The surface this binder covers on a Bacillales phosphoglycerate mutase (2,3-diphosphoglycerate-dependent) is a stretch of helices and loops, where hydrophobic side chains lie among asparagines, serines and charged groups. A 73-residue minibinder rests two helices against it. All structures and binding outcomes here are computed by a model, not measured.

Target sequence: MMRIYLTRHGQTEWNIENRMQGWKDSALTPEGINNAISLGNSLKNIEFNAIYTSTSSRAVNTAKLLSSQSNTSLILNPNLREINMGAWEGKTHEEIKKAYPAQYKNFWENPIYYEPDGGETLEQFVDRVVSVFNTIISTHQEGNILIVTHAIFLKALLMHVKGESITNLWDPPFIHGTSLTVLEIKDENYTIQLEGDTTHLNTPVTTQ

Starting binder: QLPKISFKQFKDLVKRYGSLHGEIYRLEEKGDKESLAEAARLQKEYDKLEKLLLAYAKRDGEYFANFAAKDQQ

Here is the predicted structure of the unmutated complex.
């Protein structure tokens, strides 16, 4: 039996600004850093056979923070990166909608018809997600594995695990930064134990 | 030998770390010789801050994580 612990990198400045990141990058916010530390604290008693991270700095930094209490070394894998969004990277959703109205609509509402401007098609991306995930699974066979990656990566992986199609890519839940998803794998059968769980995160409190 | 610091001092380290990351990224995106030289210079401070931040996260992670959720005093 194997358990795969998955998380999205912590909140970044471009998340706050509503900018698409893809293979570009922005800094973790103070909240993103704090949430990565909180996730790490909640996982401190789990022994991981391996800890994988996307090569994007926002993911590497999240992985360093959440594994600070662990002796397990990080394994960087570029195939754990977010979807490459090409010309959209660095632009706000509003800028993209104005410049690419038809493809912006396709990306969210009709993903099968999305045509990237210099990035990955969703088909190419899903193939990469499934391929790297299956490689990690076959490498370890058993134990606890931690994977630090990105929001759309996790949506594509969960879609695949559920046996769903690209038309369900954007189905709930939203994958928050440093949320926890846990997959149990036994005899090639998947069980989703947690999906986008945030119970370990400190919620902003009112001034009461 | 890691000194004890306040939550405010920790938050200041976090802010400087993020600011340096963002500035280095912007300079590397510009990519001209002067920008790359400045990014390399800032990288030295960034690496130092990262080691310090990770050391505090390792030693004091429970304290700092929980402290962010506390009511203001």
């Amino acid at each position: 039996m194997m358990r795969i612990y998955l998380t999205r990198h912590g909140q970044t400045e471009w998340n706050i600004e509503n900018r698409m990141q893809g293979w570009k990058d922005s800094a973790l916010t103070p909240e993103g850093i704090n949430n990565a530390i909180s996730l790490g604290n909640s996982l401190k008693n789990i022994e991981f056979n391996a800890i994988y991270t996307s090569t994007s700095s926002r993911a590497v930094n999240t992985a360093k923070l959440l594994s600070s209490q662990s002796n397990t070394s990080l394994i960087l894998n570029p195939n754990l990166r977010e979807i490459n969004m090409g010309a959209w990277e660095g632009k706000t959703h509003e800028e993209i909608k104005k410049a690419y109205p038809a493809q912006y609509k396709n990306f969210w509402e009709n993903p099968i018809y999305y045509e990237p401007d210099g990035g990955e098609t969703l088909e190419q991306f899903v193939d990469r997600v499934v391929s790297v995930f299956n490689t990690i699974i076959s490498t370890h066979q058993e134990g606890n594995i931690l994977i630090v990656t990105h929001a759309i990566f996790l949506k594509a992986l969960l879609m695949h695990v559920k046996g769903e199609s690209i038309t369900n890519l954007w189905d709930p839940p939203f994958i928050h930064g440093t949320s926890l998803t846990v997959l149990e794998i036994k005899d090639e059968n998947y069980t989703i134990q947690l999906e986008g769980d945030t119970t370990h995160l400190n919620t902003p409190v009112t001034t009461q | 030998q890691l000194p004890k610091i306040s939550f405010k001092q920790f938050k200041d380290l976090v802010k400087r770390y993020g600011s340096l990351h963002g500035e280095i990224y912007r300079l590397e995106e510009k990519g001209d010789k002067e920008s790359l030289a400045e990014a390399a210079r800032l990288q030295k401070e960034y690496d130092k801050l990262e080691k310090l931040l990770l050391a505090y996260a390792k030693r004091d992670g429970e304290y700092f994580a929980n402290f962010a959720a506390k009511d203001q005093q």

Each trial changes the binder and is compared with the baseline, the best design so far.

Trial 1: what does p.Leu54Gln do in helix 2?

Result: A large predicted loss. Leucine lies against target Lys64 and Leu65, and with glutamine the binder cannot be placed reliably. A polar amide is probably a poor partner for these greasy side chains.

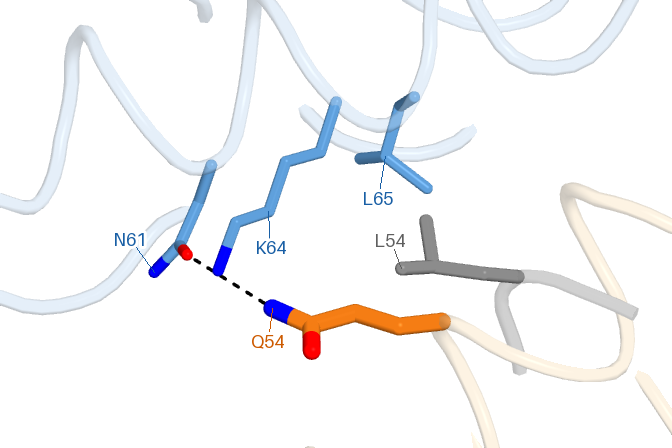
The p.Leu54Gln change beside target Asn61, Lys64 and Leu65, with the old side chain gray, the new one orange and target residues blue. Dashes in these pictures mark polar contacts in a single prediction; the discussion ignores those that don't recur across predictions.

Trial 2: how does p.Ala68Ile fare, near the end of helix 2?

Result: It ranks far worse. Alanine only grazes target Asn34, and the isoleucine variant has no dependable docked structure, so the contacts leave the loss unexplained.

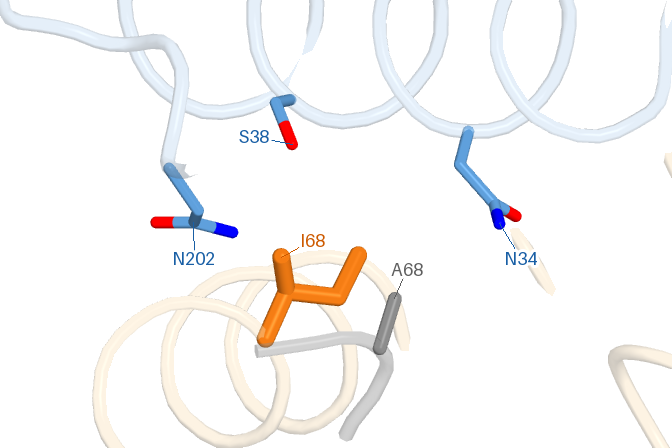
The p.Ala68Ile change with target Asn34, Ser38 and Asn202.

Trial 3: what about p.Ala65Leu, one turn earlier?

Result: This scores far below the baseline. Alanine sits against target Ser38, while leucine leaves the binding mode uncertain. The helices may approach too closely here for a bulky side chain.

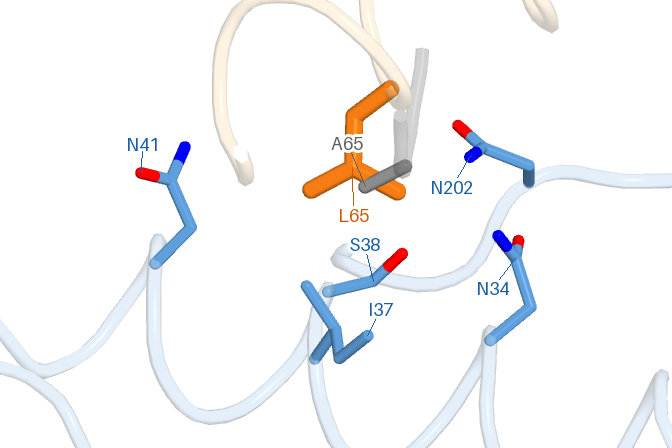
The p.Ala65Leu variant laid onto the earlier pose, with target Asn34, Ile37, Ser38 and Asn41.

Trial 4: does p.Asp71His, near the C terminus, matter?

Result: It ranks worse. Neither residue keeps contact with the target, and binder Lys15 gains packing against target Pro30. Neither observation explains the drop.

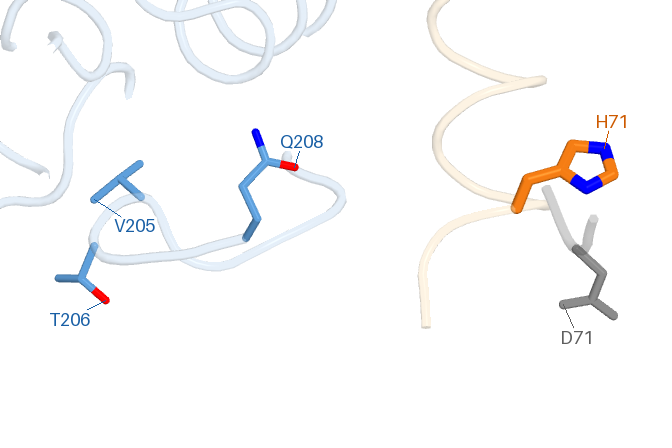
The p.Asp71His change with target Val205, Thr206 and Gln208.

Trial 5: what follows from p.Tyr17Gln in helix 1?

Result: The variant is predicted to bind far worse. Tyrosine leans on target Ile33 and hydrogen-bonds to target Asn61; with glutamine, no convincing complex emerges. Glutamine can also form hydrogen bonds, so the ring may be what is missed.

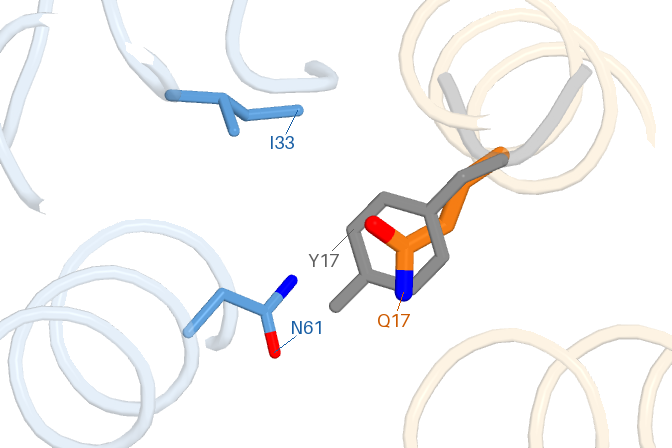
The p.Tyr17Gln variant overlaid on the earlier pose, with target Ile33 and Asn61.

Trial 6: what if p.Glu62Lys reverses a charge on helix 2?

Result: It ranks about the same and is not kept. Glutamate contacts target Asn41 and forms a salt bridge with target Lys44, whereas lysine just brushes Asn41. Binder Phe67 newly meets target Asn34, which may compensate.

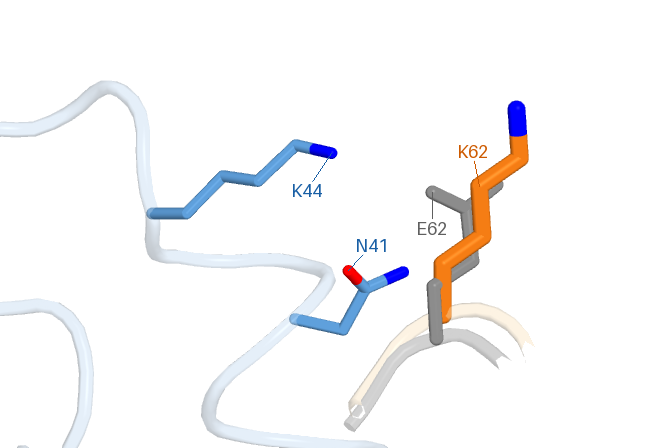
The p.Glu62Lys change beside target Asn41 and Lys44.

Trial 7: how do p.His21Glu and p.Glu62Lys behave together?

Result: A predicted loss. In helix 1, His21 hydrogen-bonds to target Asp25 and rests against target Ala27 and Ser57. Glutamate keeps the Ala27 contact but bonds to target Asn61 instead, while binder Lys62 again lacks the salt bridge. The binder shifts, losing its Tyr17 bond to target Asn61 and its Ala69 contact with target Asn202. Since p.Glu62Lys alone is neutral, Glu21 is the likelier cause, perhaps through repulsion from target Asp25.

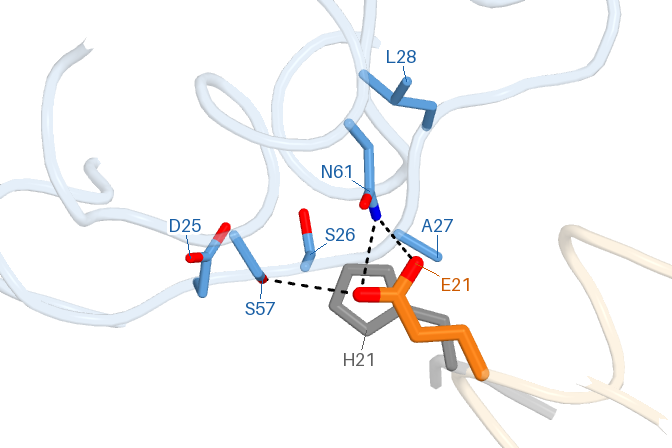
The p.His21Glu change with target Asp25, Ala27, Ser57 and Asn61.

Trial 8: what does p.Gly18Ala do in helix 1?

Result: A large predicted gain, making this the new baseline. Glycine skims target Ala27 and Leu28, whereas alanine's methyl group settles against target Pro30. Binder Arg26 gains a salt bridge to target Glu13. In exchange, the binder loses hydrogen bonds from Tyr17 to target Asn61 and from His21 to target Asp25, plus Glu50's packing against target Lys64. The methyl plausibly fills a small gap, and alanine also favors a helix more than glycine does.

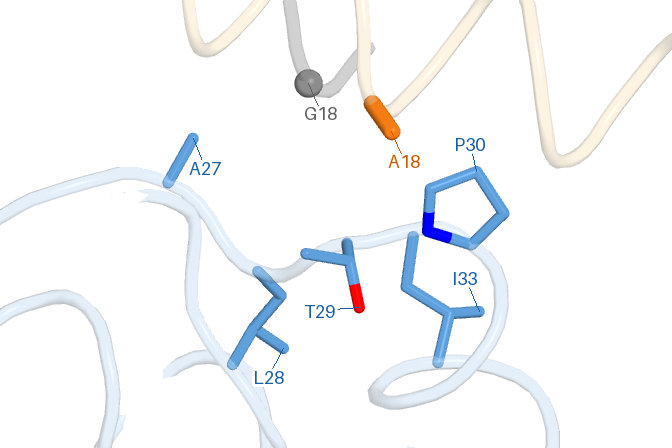
The p.Gly18Ala change with target Ala27, Leu28, Pro30 and Ile33.

Trial 9: how does helix 2 respond to p.Glu50Trp?

Result: The design ranks far worse. Glutamate forms a salt bridge with target Lys64, and the tryptophan variant cannot be docked with confidence. Lost charge pairing, added bulk or both may be responsible.

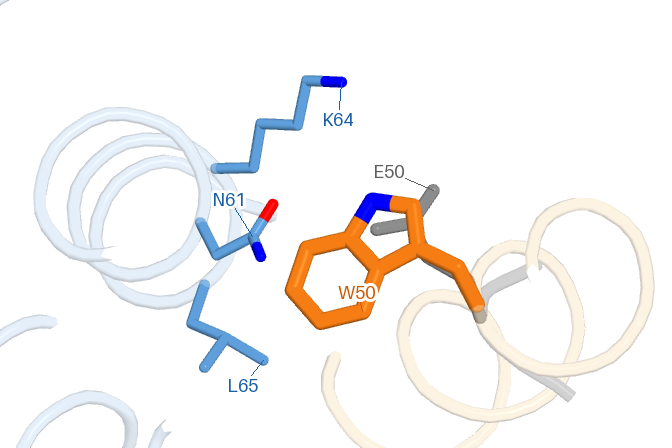
The p.Glu50Trp change beside target Asn61, Lys64 and Leu65.

Trial 10: where does p.Glu62Met land?

Result: Far below the baseline. Glutamate engages target Asn41 and Lys44, while methionine yields no trustworthy placement. Lysine is tolerated on the earlier baseline, so the missing salt bridge is an incomplete explanation; this position may prefer a polar side chain.

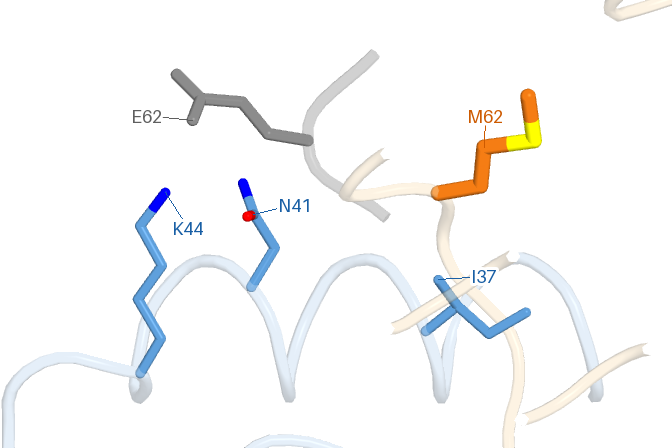
The p.Glu62Met variant laid onto the earlier pose, with target Ile37, Asn41 and Lys44.

Trial 11: what happens with p.Glu50Arg?

Result: A large predicted loss. A positive side chain replaces the partner of target Lys64, and the binder's position becomes uncertain. Together with the tryptophan result, this suggests that the negative charge matters.

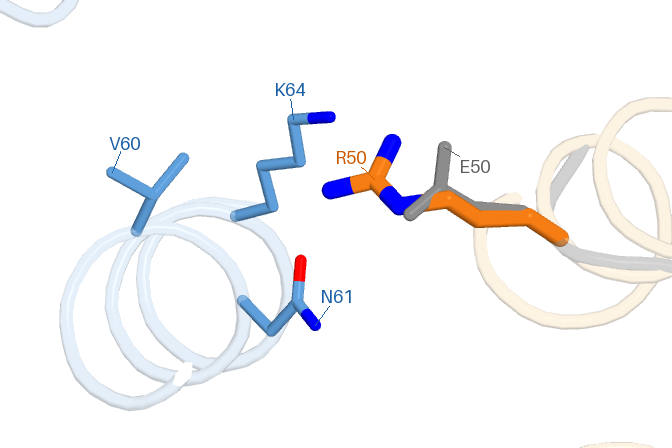
The p.Glu50Arg variant overlaid on the earlier pose, with target Val60, Asn61 and Lys64.

Trial 12: how does p.Ala68Ile fare on the current baseline?

Result: It ranks better and is carried forward. Alanine hardly reaches target Asn202, whereas isoleucine nestles against target Asn34 and Ile37, extending the hydrophobic contact. Binder Gln72 trades packing against target Thr203 for a hydrogen bond to target Asn35. The only difference from trial 2 is binder Ala18, which may seat the binder well enough for the extra bulk to help.

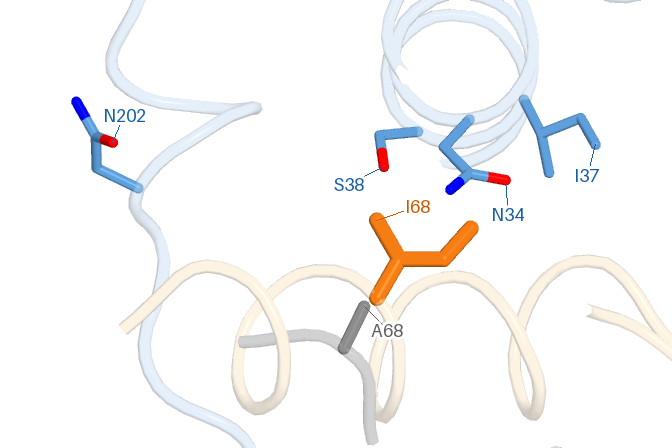
The p.Ala68Ile change with target Asn34, Ile37, Ser38 and Asn202.

Trial 13: what comes of p.Tyr46Trp in helix 2?

Result: It is predicted to bind better and joins the baseline. Tyrosine's hydrogen bond to target Asn61 gives way to tryptophan packing against the same residue. Binder Tyr25 gains contact with target Ala27, while binder His21 and Gln72 lose hydrogen bonds to target Asn61 and Asn35, respectively. The broader ring may cover this surface well enough to outweigh those bonds.

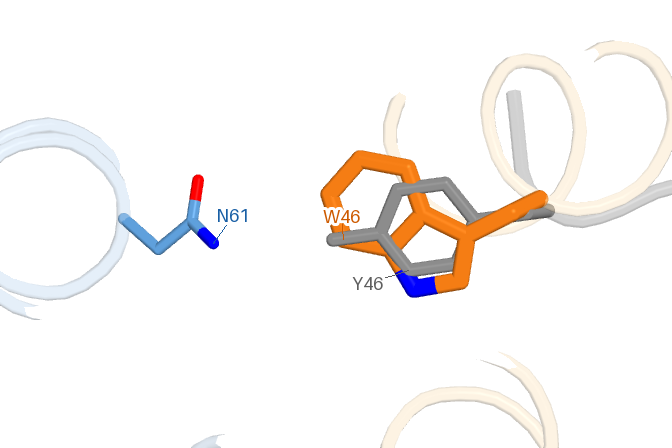
The p.Tyr46Trp change beside target Asn61.

Trial 14: what is the effect of p.Ala57Ile, also in helix 2?

Result: It scores about level with the baseline, so alanine stays. Light contact with target Ile37, Ser68 and Gln69 becomes firmer packing against Ile37 and Ser68. There seems to be room, but filling it brings no predicted benefit.

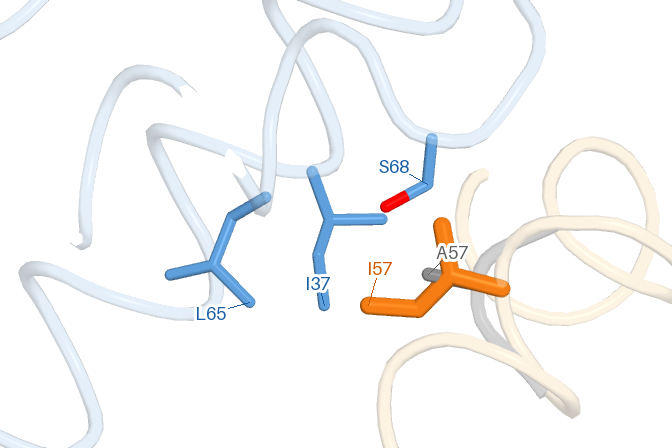
The p.Ala57Ile change with target Ile37, Leu65 and Ser68.

Trial 15: what about pairing p.Leu49Ala with p.Phe67Glu?

Result: The pair scores above the baseline, and both are kept. Neither helix 2 position touches the target steadily, before or after, so contacts do not explain the gain. Trimming hydrophobic surface away from the interface might help, but neither change can be credited alone.

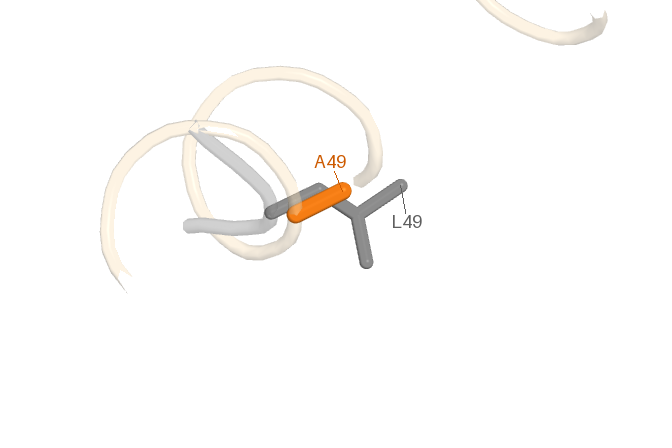
The p.Leu49Ala change, with no target residue near enough to draw.

Trial 16: does p.Gln72Arg matter at the tip of helix 2?

Result: The ranking is essentially unchanged, and glutamine stays. Its hydrogen bond to target Thr203 is replaced by a salt bridge to target Glu31 and hydrogen bonds to the target's Asn35 and Leu201 backbone. At a helix end, flexibility and competition from water may offset these additions.

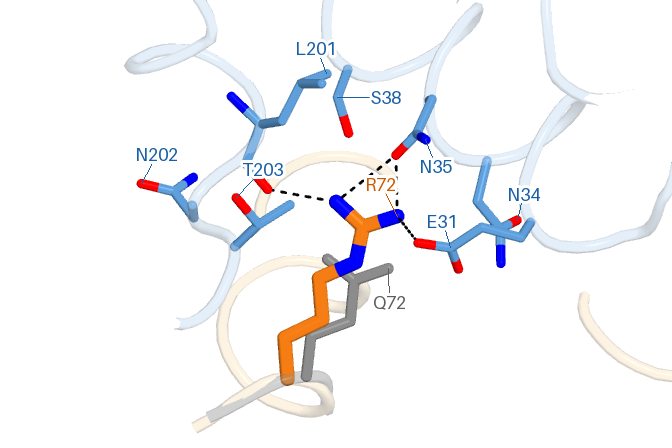
The p.Gln72Arg change with target Glu31, Asn35, Leu201 and Thr203.

The best design overall carries p.Gly18Ala, p.Tyr46Trp, p.Leu49Ala, p.Phe67Glu and p.Ala68Ile. It ranks far better than the start, and its interface is predicted with confidence.

Final binder: QLPKISFKQFKDLVKRYASLHGEIYRLEEKGDKESLAEAARLQKEWDKAEKLLLAYAKRDGEYFANEIAKDQQ

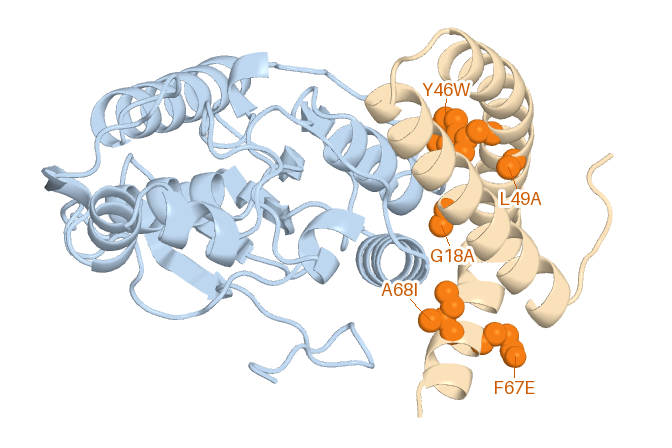
The whole final complex, with the target pale blue, the binder pale orange and side chains that differ from the start as orange spheres.

On the binder's first helix, the predictions favor alanine at position 18 against target Pro30, tyrosine at 17 against target Ile33, and probably histidine over glutamate at 21. Binder Phe10, Val14 and Tyr25 add packing, and Arg26 pairs with target Glu13, though no trial varies these positions.

On the second helix, they favor tryptophan at 46 over target Asn61, an acid at 50 for target Lys64, and leucine at 54 against target Lys64 and Leu65. Position 62 appears to need a polar side chain and 65 a small one. Isoleucine at 68, reaching target Ile37, is favored only with binder Ala18 present, and Ala49 with Glu67 is favored as a pair away from the interface.

The predictions argue against glutamine at binder positions 17 or 54, losing the acid at 50, methionine at 62, leucine at 65 and histidine at 71. Extra contacts at 57 or 72 bring no predicted gain.